Scientist: What surface of the target does the binder cover?

Colleague: The target is a GIY-YIG domain-containing protein from Paraeggerthella, possibly just one domain of it. An 85-residue minibinder lies across a patch of strands, a helix and loops, where nonpolar side chains mix with charged ones. Every structure and binding outcome here is computed, and none is measured.

Scientist: The target sequence is: MAAGKWSGVAKGAGAAAKFVATHRSEIKVAAEVAAGVAAEVAPKVAPVAKSAADKAAAAARQARASVEQAAQGVSDARTEAKGQREEQRVRRSAVKDVLQAAAVKLSSREFLESWDKMAGFDPEGVAHYLEIPGCYVILRCKHAVRDDDYSSYHGVYVGSSVNLGASIREHLIGLGNPDVYADVKYRQPVYVLAFTQAEGIEENRKGLVDLLGADESYNKPKA

The starting binder is: SKEETDLRLDISVMLAKIGLLFIKLDEVARKEEDKREIERYKKRARRIDEAVKTADVEELKRALEELKRIKRELEVLLARLRREN

Structure prediction before any mutation:
């Protein structure tokens, strides 16, 4: 993100170039895992969801290649403000493409309303909304999300579950991650993204954690 | 079976998307005839949700295709109601 006047931009470019150079393997691994998640899920979902997963897999591979090209370009050229912005753009593009591949995307308010209405579909009173396994991402954004672009979040939690709906709800109502609940309680723009899958859930969770920087955000070690 | 598991994943995702459409439709519907049309869709979705609990693979396939149709029809209805408001 470009901020401040002329001197801030120049110093920022040098820092971004070092970040890409020192974290290249981590970025490549995260992109490769995300591509593997999309590829593994694609044949097991509806044709529409499969198409989205295929696009996410292709986007993740392209983002990995773009990061490698950006890193080489920075190595061939000096570390400057433009190099830092390019590296940030490539990373954000990869994040955007992976998040766009989520099977379900909605605000926290929409999720809770859907939970309540879907509980009305099931008179047994047990919530069956998204009673399926997978990974989920809860995002705190600065502004309401537009154009299916979730990449500008300020906070992120990544989890996995055999019952996505129940686990997500627990966070939103204060029975899970306290940072998520604080954002909901203080009416921040909070979004829920679900990546449905039957197998490889833990591997894909780790990939999402790495890609999205969740261990530096709401996934800070506590388990 | 693996095929059954995959179909149930797809059906659950589709019901979640349809539920969101009902929330949006309830917010914009004004006319009683539109509200009745929405209620007919809700009844169809509820019947499918109940039927899939004991469905075999072929019934799950048919349910998924019907849910896809419902979703598309609800999207068209939502677009129309938003234009009228």
């Amino acid at each position: 993100m470009a901020a401040g006047k002329w001197s801030g931009v120049a110093k920022g470019a040098g820092a971004a170039a070092k970040f890409v150079a020192t974290h290249r393997s981590e970025i490549k691994v995260a992109a490769e895992v995300a591509a593997g998640v999309a590829a593994e899920v694609a044949p097991k979902v509806a044709p529409v969801a499969k198409s989205a997963a295929d696009k996410a897999a292709a986007a993740a591979r392209q983002a990995r290649a773009s990061v490698e090209q950006a890193a080489q370009g920075v190595s061939d050229a000096r570390t400057e403000a433009k190099g830092q912005r390019e590296e940030q753009r490539v990373r954000r593009s990869a994040v955007k493409d992976v998040l766009q591949a989520a099977a379900v995307k909605l605000s926290s308010r929409e999720f809770l309303e859907s939970w309540d209405k879907m509980a009305g579909f099931d008179p047994e009173g047990v919530a069956h909304y998204l009673e399926i396994p997978g990974c989920y991402v809860i995002l705190r954004c600065k502004h309401a999300v537009r154009d299916d672009d979730y990449s500008s979040y300020h906070g992120v939690y990544v989890g996995s579950s055999v019952n996505l709906g129940a686990s997500i709800r627990e966070h939103l109502i204060g029975l899970g991650n306290p940072d998520v609940y604080a954002d909901v309680k203080y009416r921040q723009p909070v979004y829920v993204l679900a990546f449905t899958q039957a197998e490889g859930i833990e591997e894909n969770r780790k990939g999402l954690v790495d890609l999205l920087g969740a261990d530096e955000s709401y996934n800070k070690p506590k388990a | 079976s693996k095929e059954e598991t995959d179909l149930r994943l797809d059906i659950s995702v589709m019901l979640a998307k349809i539920g969101l459409l009902f929330i949006k439709l309830d917010e914009v519907a004004r006319k009683e005839e539109d509200k009745r049309e929405i209620e007919r869709y809700k009844k169809r979705a509820r019947r499918i949700d109940e039927a899939v609990k004991t469905a075999d693979v072929e019934e799950l396939k048919r349910a998924l295709e019907e849910l896809k149709r419902i979703k598309r029809e609800l999207e068209v209805l939502l677009a129309r109601l938003r234009r009228e408001n």

Each mutant is compared with the reference, meaning the best design so far. Take L9M+A16D, in the binder's first helix. L9 rests on target I132 and P133, and A16 on target Y129 and L130. Say whether the pair raises predicted binding.

Colleague: It doesn't; predicted binding is about flat, so the reference stays. The binder shifts: M9 meets target T196, Q197 and A198, while D16 touches Y129 and hydrogen-bonds to the L130 backbone. Binder E27 gains a salt bridge to target K117, but binder S12 leaves I132. Gains and losses may cancel.

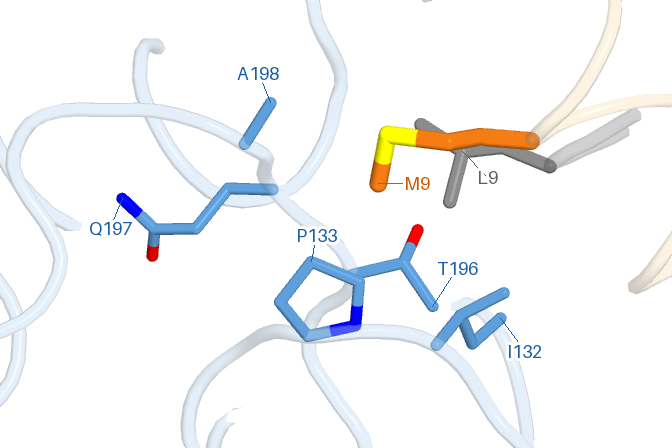
L9M by target I132, P133 and T196 to A198, with the old side chain gray, the new one orange and target residues blue. In every panel, a dashed line is a polar contact in that particular model; the text follows the consensus of the predictions, so the two can differ.

Scientist: Binder K17 only grazes target A103, and binder K24 grazes target E110. In which direction does K17L+K24I push predicted binding?

Colleague: Sharply downward, and the model finds no reliable placement for the binder. Such light contacts don't explain that. Losing two positive charges may matter, but I can't separate the replacements.

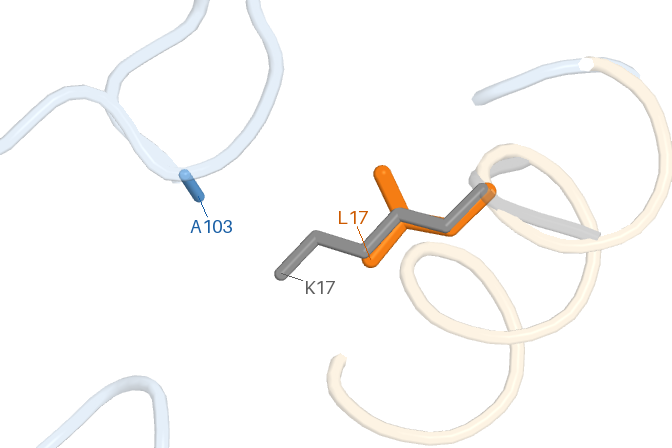
K17L near target A103, with the mutant laid onto the earlier pose.

Scientist: I need a binder at least as good as the reference. L9M+A16P again replaces the leucine on target I132 and P133 and the alanine on Y129 and L130. Is it expected to clear that bar?

Colleague: No, it is predicted to fall short, and its position is uncertain. Proline lacks the backbone NH that a helix uses for hydrogen bonding, so it is the likelier culprit, though L9M comes with it.

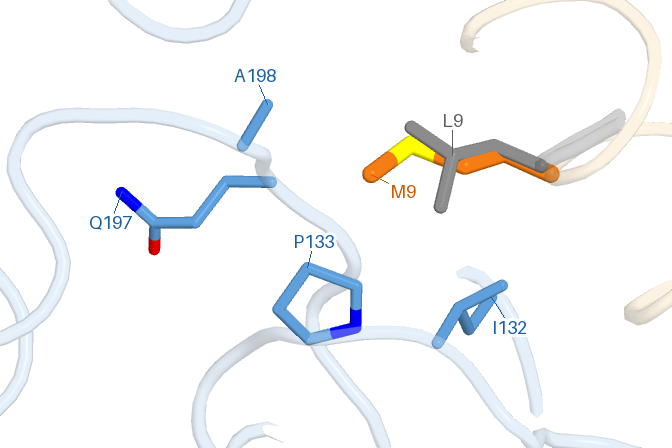
L9M beside target I132, P133, Q197 and A198.

Scientist: Could A16K alone, at that contact with target Y129 and L130, give the binder a tighter hold?

Colleague: No, the predicted hold is far looser, with no dependable docking. Lysine may put a positive charge among largely nonpolar neighbours, with nothing to make up for the water it sheds.

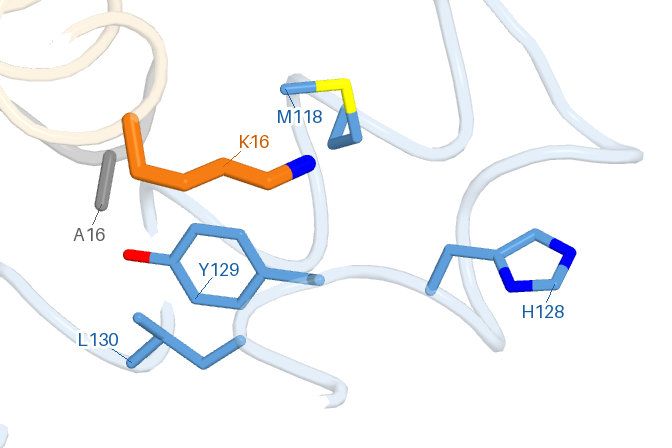
A16K near target M118, H128, Y129 and L130.

Scientist: Binder D10 lies against target V45 and hydrogen-bonds to the backbone of A46. Say whether D10Q raises predicted binding.

Colleague: It doesn't; it lowers it in the model, and the arrangement becomes uncertain. A short, charged aspartate is a good acceptor for a backbone NH, and the longer, neutral glutamine may not reproduce that bond.

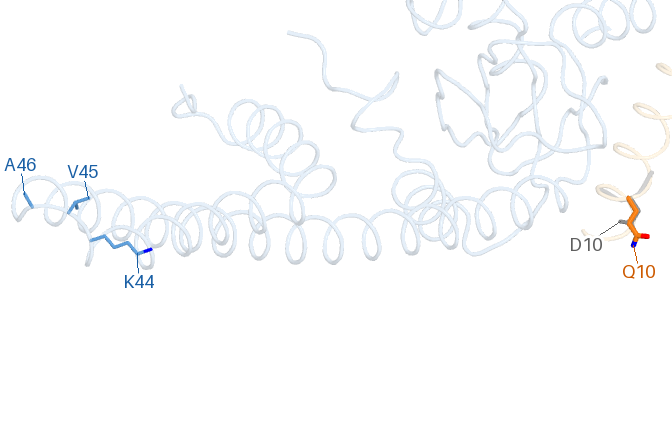
D10Q beside target K44, V45 and A46.

Scientist: Binder D6 touches target K44, and K53, in the binder's second helix, forms a salt bridge with target D122. In which direction does D6E+K53R push predicted binding?

Colleague: Upward, and this mutant becomes the reference, with both replacements carried forward. E6 has no lasting target contact. R53 keeps the bridge to D122 and also lies against target H128. Arginine's flat, charged end can pair with an acid while resting on a ring, which may help, although this pair alone can't assign the credit.

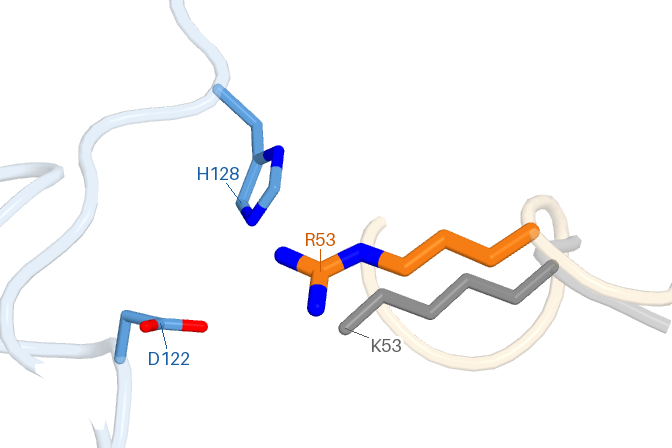
K53R with target D122 and H128.

Scientist: Binder R46, also in the second helix, leans on target F121. Is R46N expected to be at least as good as the new reference?

Colleague: No, the prediction has it falling short. N46 still touches F121, so the contacts don't explain the drop. Perhaps the shorter side chain covers the ring less well, or supports the helix less well.

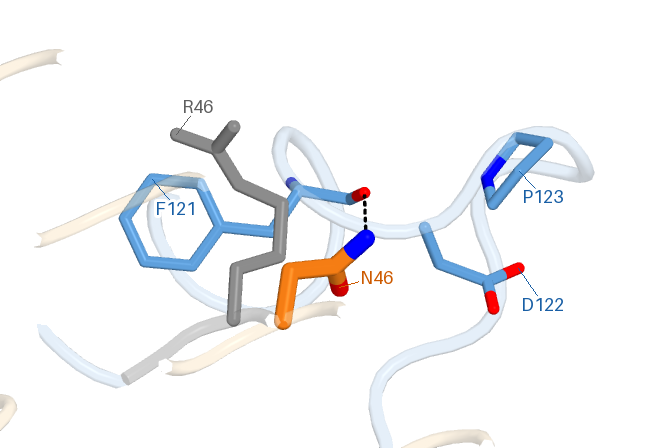
R46N near target F121, D122 and P123.

Scientist: Binder S12 sits against target I132. Could S12M give a tighter hold?

Colleague: No, a much looser one is predicted, and the binder has no clear seat. Methionine would seem to suit an isoleucine neighbour, but the helix may pass too close here to leave room for it.

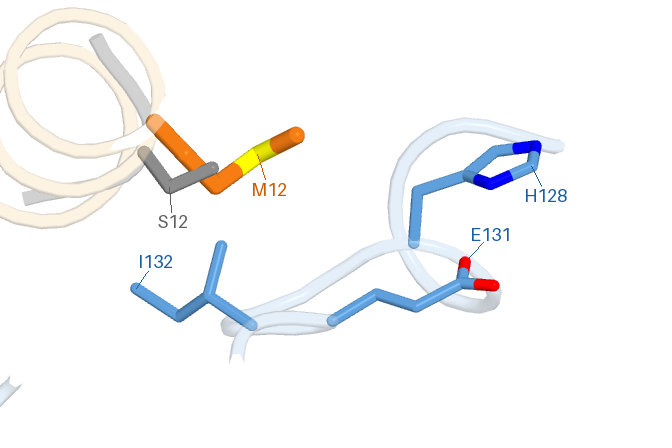
S12M beside target H128, E131 and I132.

Scientist: S12F+V13I replaces that serine on I132 and also binder V13, which nestles against target A103, V104 and T196. Say whether it raises predicted binding.

Colleague: It doesn't; predicted binding falls steeply, with no trustworthy pose. Both side chains grow, so crowding is plausible. That agrees with S12M, but either replacement could contribute.

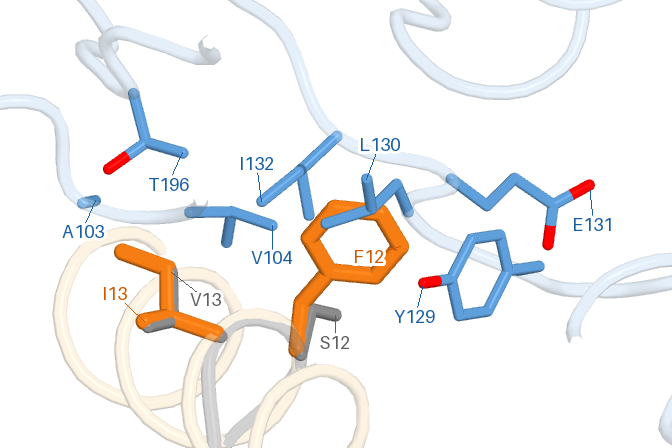
S12F and V13I laid onto the earlier pose, near target A103, V104, Y129 to I132 and T196.

Scientist: V13I+E27I pairs the same replacement by A103, V104 and T196 with one at binder E27, which only brushes target R109. In which direction does it push predicted binding?

Colleague: Far downward, again without a settled pose. Both mutants containing V13I fare badly in the model, hinting that even one extra carbon is unwelcome. Neither isolates it, though, and this one also removes an acid near positive target residues.

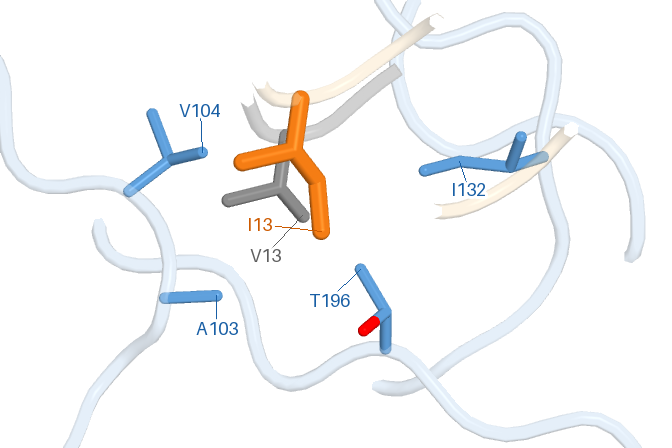
V13I among target A103, V104, I132 and T196.

Scientist: Binder L20 contacts target L106 and E110. Is L20E expected to match the reference or beat it?

Colleague: No, it is predicted to fall far short, and can't be placed with confidence. It probably pays twice, giving up nonpolar contact with L106 and bringing a negative charge toward E110.

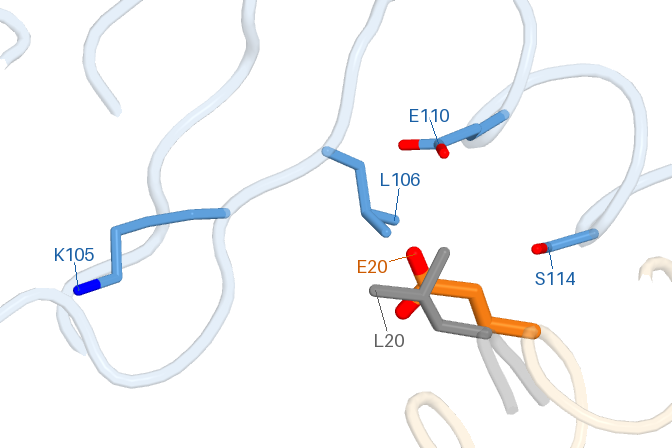
L20E near target K105, L106, E110 and S114.

Scientist: Binder R53 bridges to target D122 and rests on H128. Could R53E give a tighter hold?

Colleague: No, the modelled hold is looser. E53 makes no persistent contact, and the binder shifts. Its K17 gains a hydrogen bond to the backbone of target A103, while its D26 loses a salt bridge to target K117. Reversing the charge likely turns attraction to D122 into repulsion.

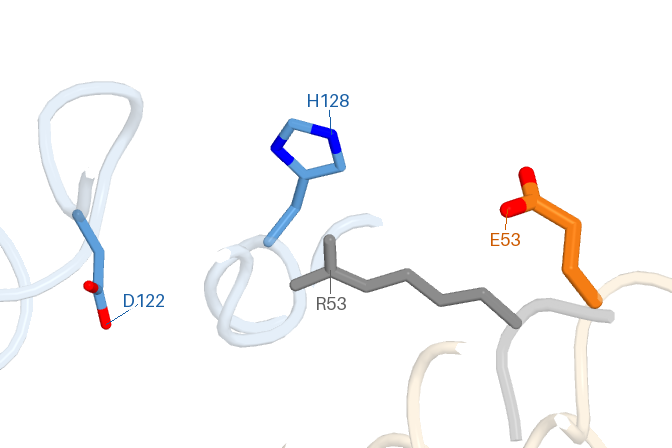
R53E with target D122 and H128.

Scientist: R8L+R53T replaces binder R8, which just reaches target I132, along with the arginine on D122 and H128. Say whether it raises predicted binding.

Colleague: It doesn't; the computed binding drops. Neither new residue keeps steady contact with the target, and in the shifted pose binder L9 comes away from target P133 and Q197. Threonine is probably too short, and lacks the charge, to stand in for arginine, though R8L may share the blame.

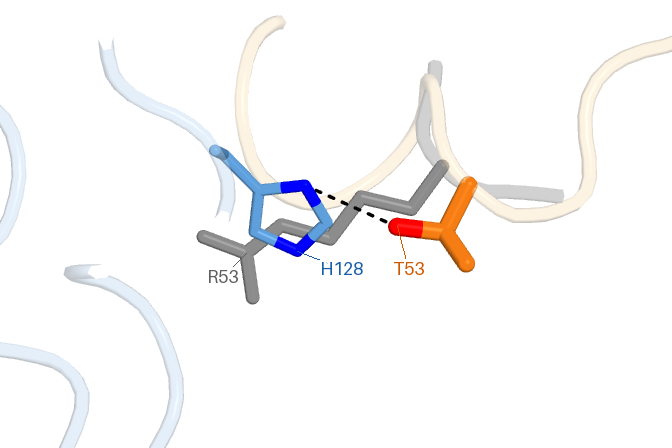
R53T near target H128, with the old binder laid onto the new pose.

Scientist: R53K restores the original lysine in place of the arginine on D122 and H128, keeping E6. In which direction does it push predicted binding?

Colleague: Downward. K53 holds neither partner steadily here, although binder R46 gains a hydrogen bond to the backbone of target F121. This isolates arginine's predicted advantage over lysine. Charge alone seems insufficient, and the broad end group likely matters.

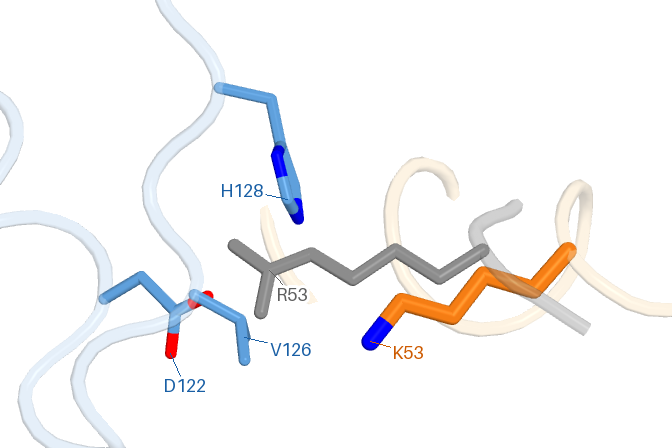
R53K near target D122, V126 and H128.

Scientist: A16R+I23A replaces the binder's alanine on target Y129 and L130 and its isoleucine on target E113 and S114. Is it expected to be at least as good as the reference?

Colleague: No, it lands far below in the prediction, with no convincing placement. Arginine may bury a positive charge as lysine would, while alanine removes much of the packing surface at position 23. Either could be responsible.

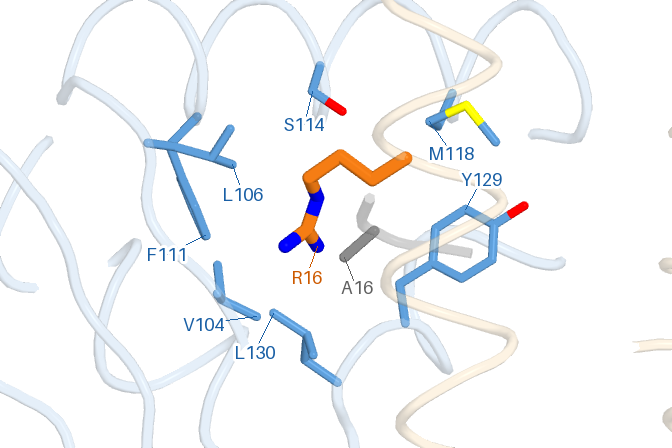
A16R among target V104, L106, F111, S114, M118, Y129 and L130.

Scientist: A16S+E27Q makes smaller changes, at the binder's contact with Y129 and L130 and its faint one with R109. Could it give a tighter hold?

Colleague: No, the predicted hold is looser. S16 keeps both neighbours and adds a hydrogen bond to Y129, while Q27 has no stable contact. The new bond may not repay burying a hydroxyl, or the lost charge at position 27 may be the cost.

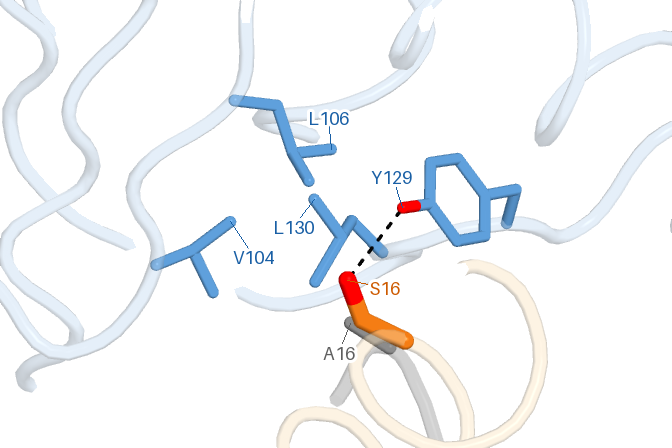
A16S beside target V104, L106, Y129 and L130.

Scientist: A16Y puts an aromatic ring where the binder's alanine meets target Y129 and L130. Say whether it raises predicted binding.

Colleague: It does, by a large computed margin, and it becomes the reference. The binder takes a different pose, with Y16 against target V104, L106, M118 and L130. The ring probably fills a nonpolar hollow that alanine leaves mostly empty. So size alone is unlikely to explain the lysine and arginine mutants; their charge or shape is a better guess.

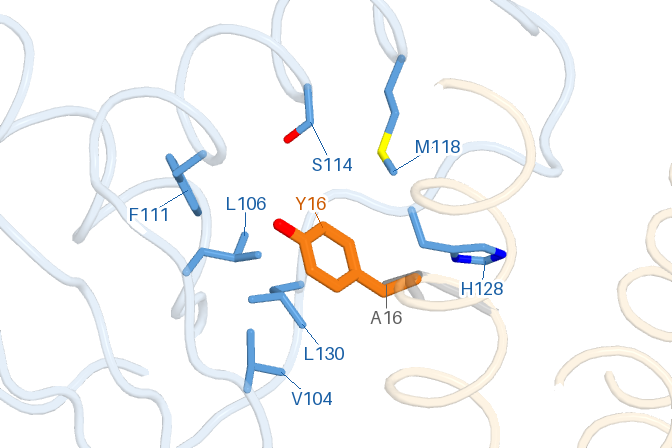
A16Y among target V104, L106, F111, S114, M118, H128 and L130, with the old binder laid onto the new pose.

Scientist: Binder R36, in the second helix, has no regular contact with the target. In which direction does R36E push predicted binding?

Colleague: Nowhere; it stays about put in the model, and the reference is unchanged. The pose shifts, but E36 also stays clear of the target, which is probably why the charge reversal matters little.

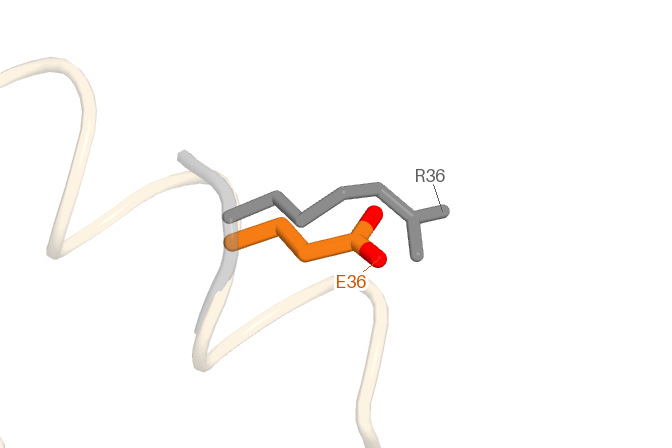
R36E, with no target residue close enough to be drawn.

Scientist: Which design comes out best overall?

Colleague: The one carrying D6E+A16Y+K53R. It is predicted to bind far better than the start, with a confidently modelled interface.

Its sequence is: SKEETELRLDISVMLYKIGLLFIKLDEVARKEEDKREIERYKKRARRIDEAVRTADVEELKRALEELKRIKRELEVLLARLRREN

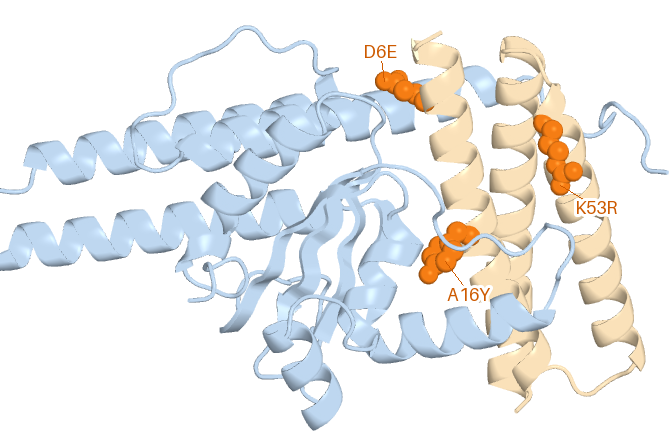
The whole final complex, with the target pale blue, the binder pale orange and side chains that differ from the start as orange spheres.

Scientist: What does this target want from a binder?

Colleague: The predictions favor a nonpolar stripe along the binder's first helix, centred on tyrosine at position 16, against target V104, L106, M118 and L130. Binder L20 joins it on L106 and M118, and I23 covers target S114, K117 and M118. Toward one end, binder L9 lies on target I132, P133, Q197 and A198, with a small S12 on I132 and V13 on T196. Binder F22 and K42 meet target F121.

Polar contacts line the edges: binder K17 with the backbone of target A103, E27 with target K117, and D49 with target H128. Arginine is favored at binder position 53 and over asparagine at 46, though both comparisons come from the earlier pose. In the final one, R46 lies on target V126 and R53 is not among the steady contacts.

The predictions argue against bulk at binder position 12, lysine at 16, an acid at 20 and glutamine at 10. With less certainty, since they appear only in pairs, they also disfavor isoleucine at 13, proline or arginine at 16, and replacing both lysines at 17 and 24 with nonpolar residues.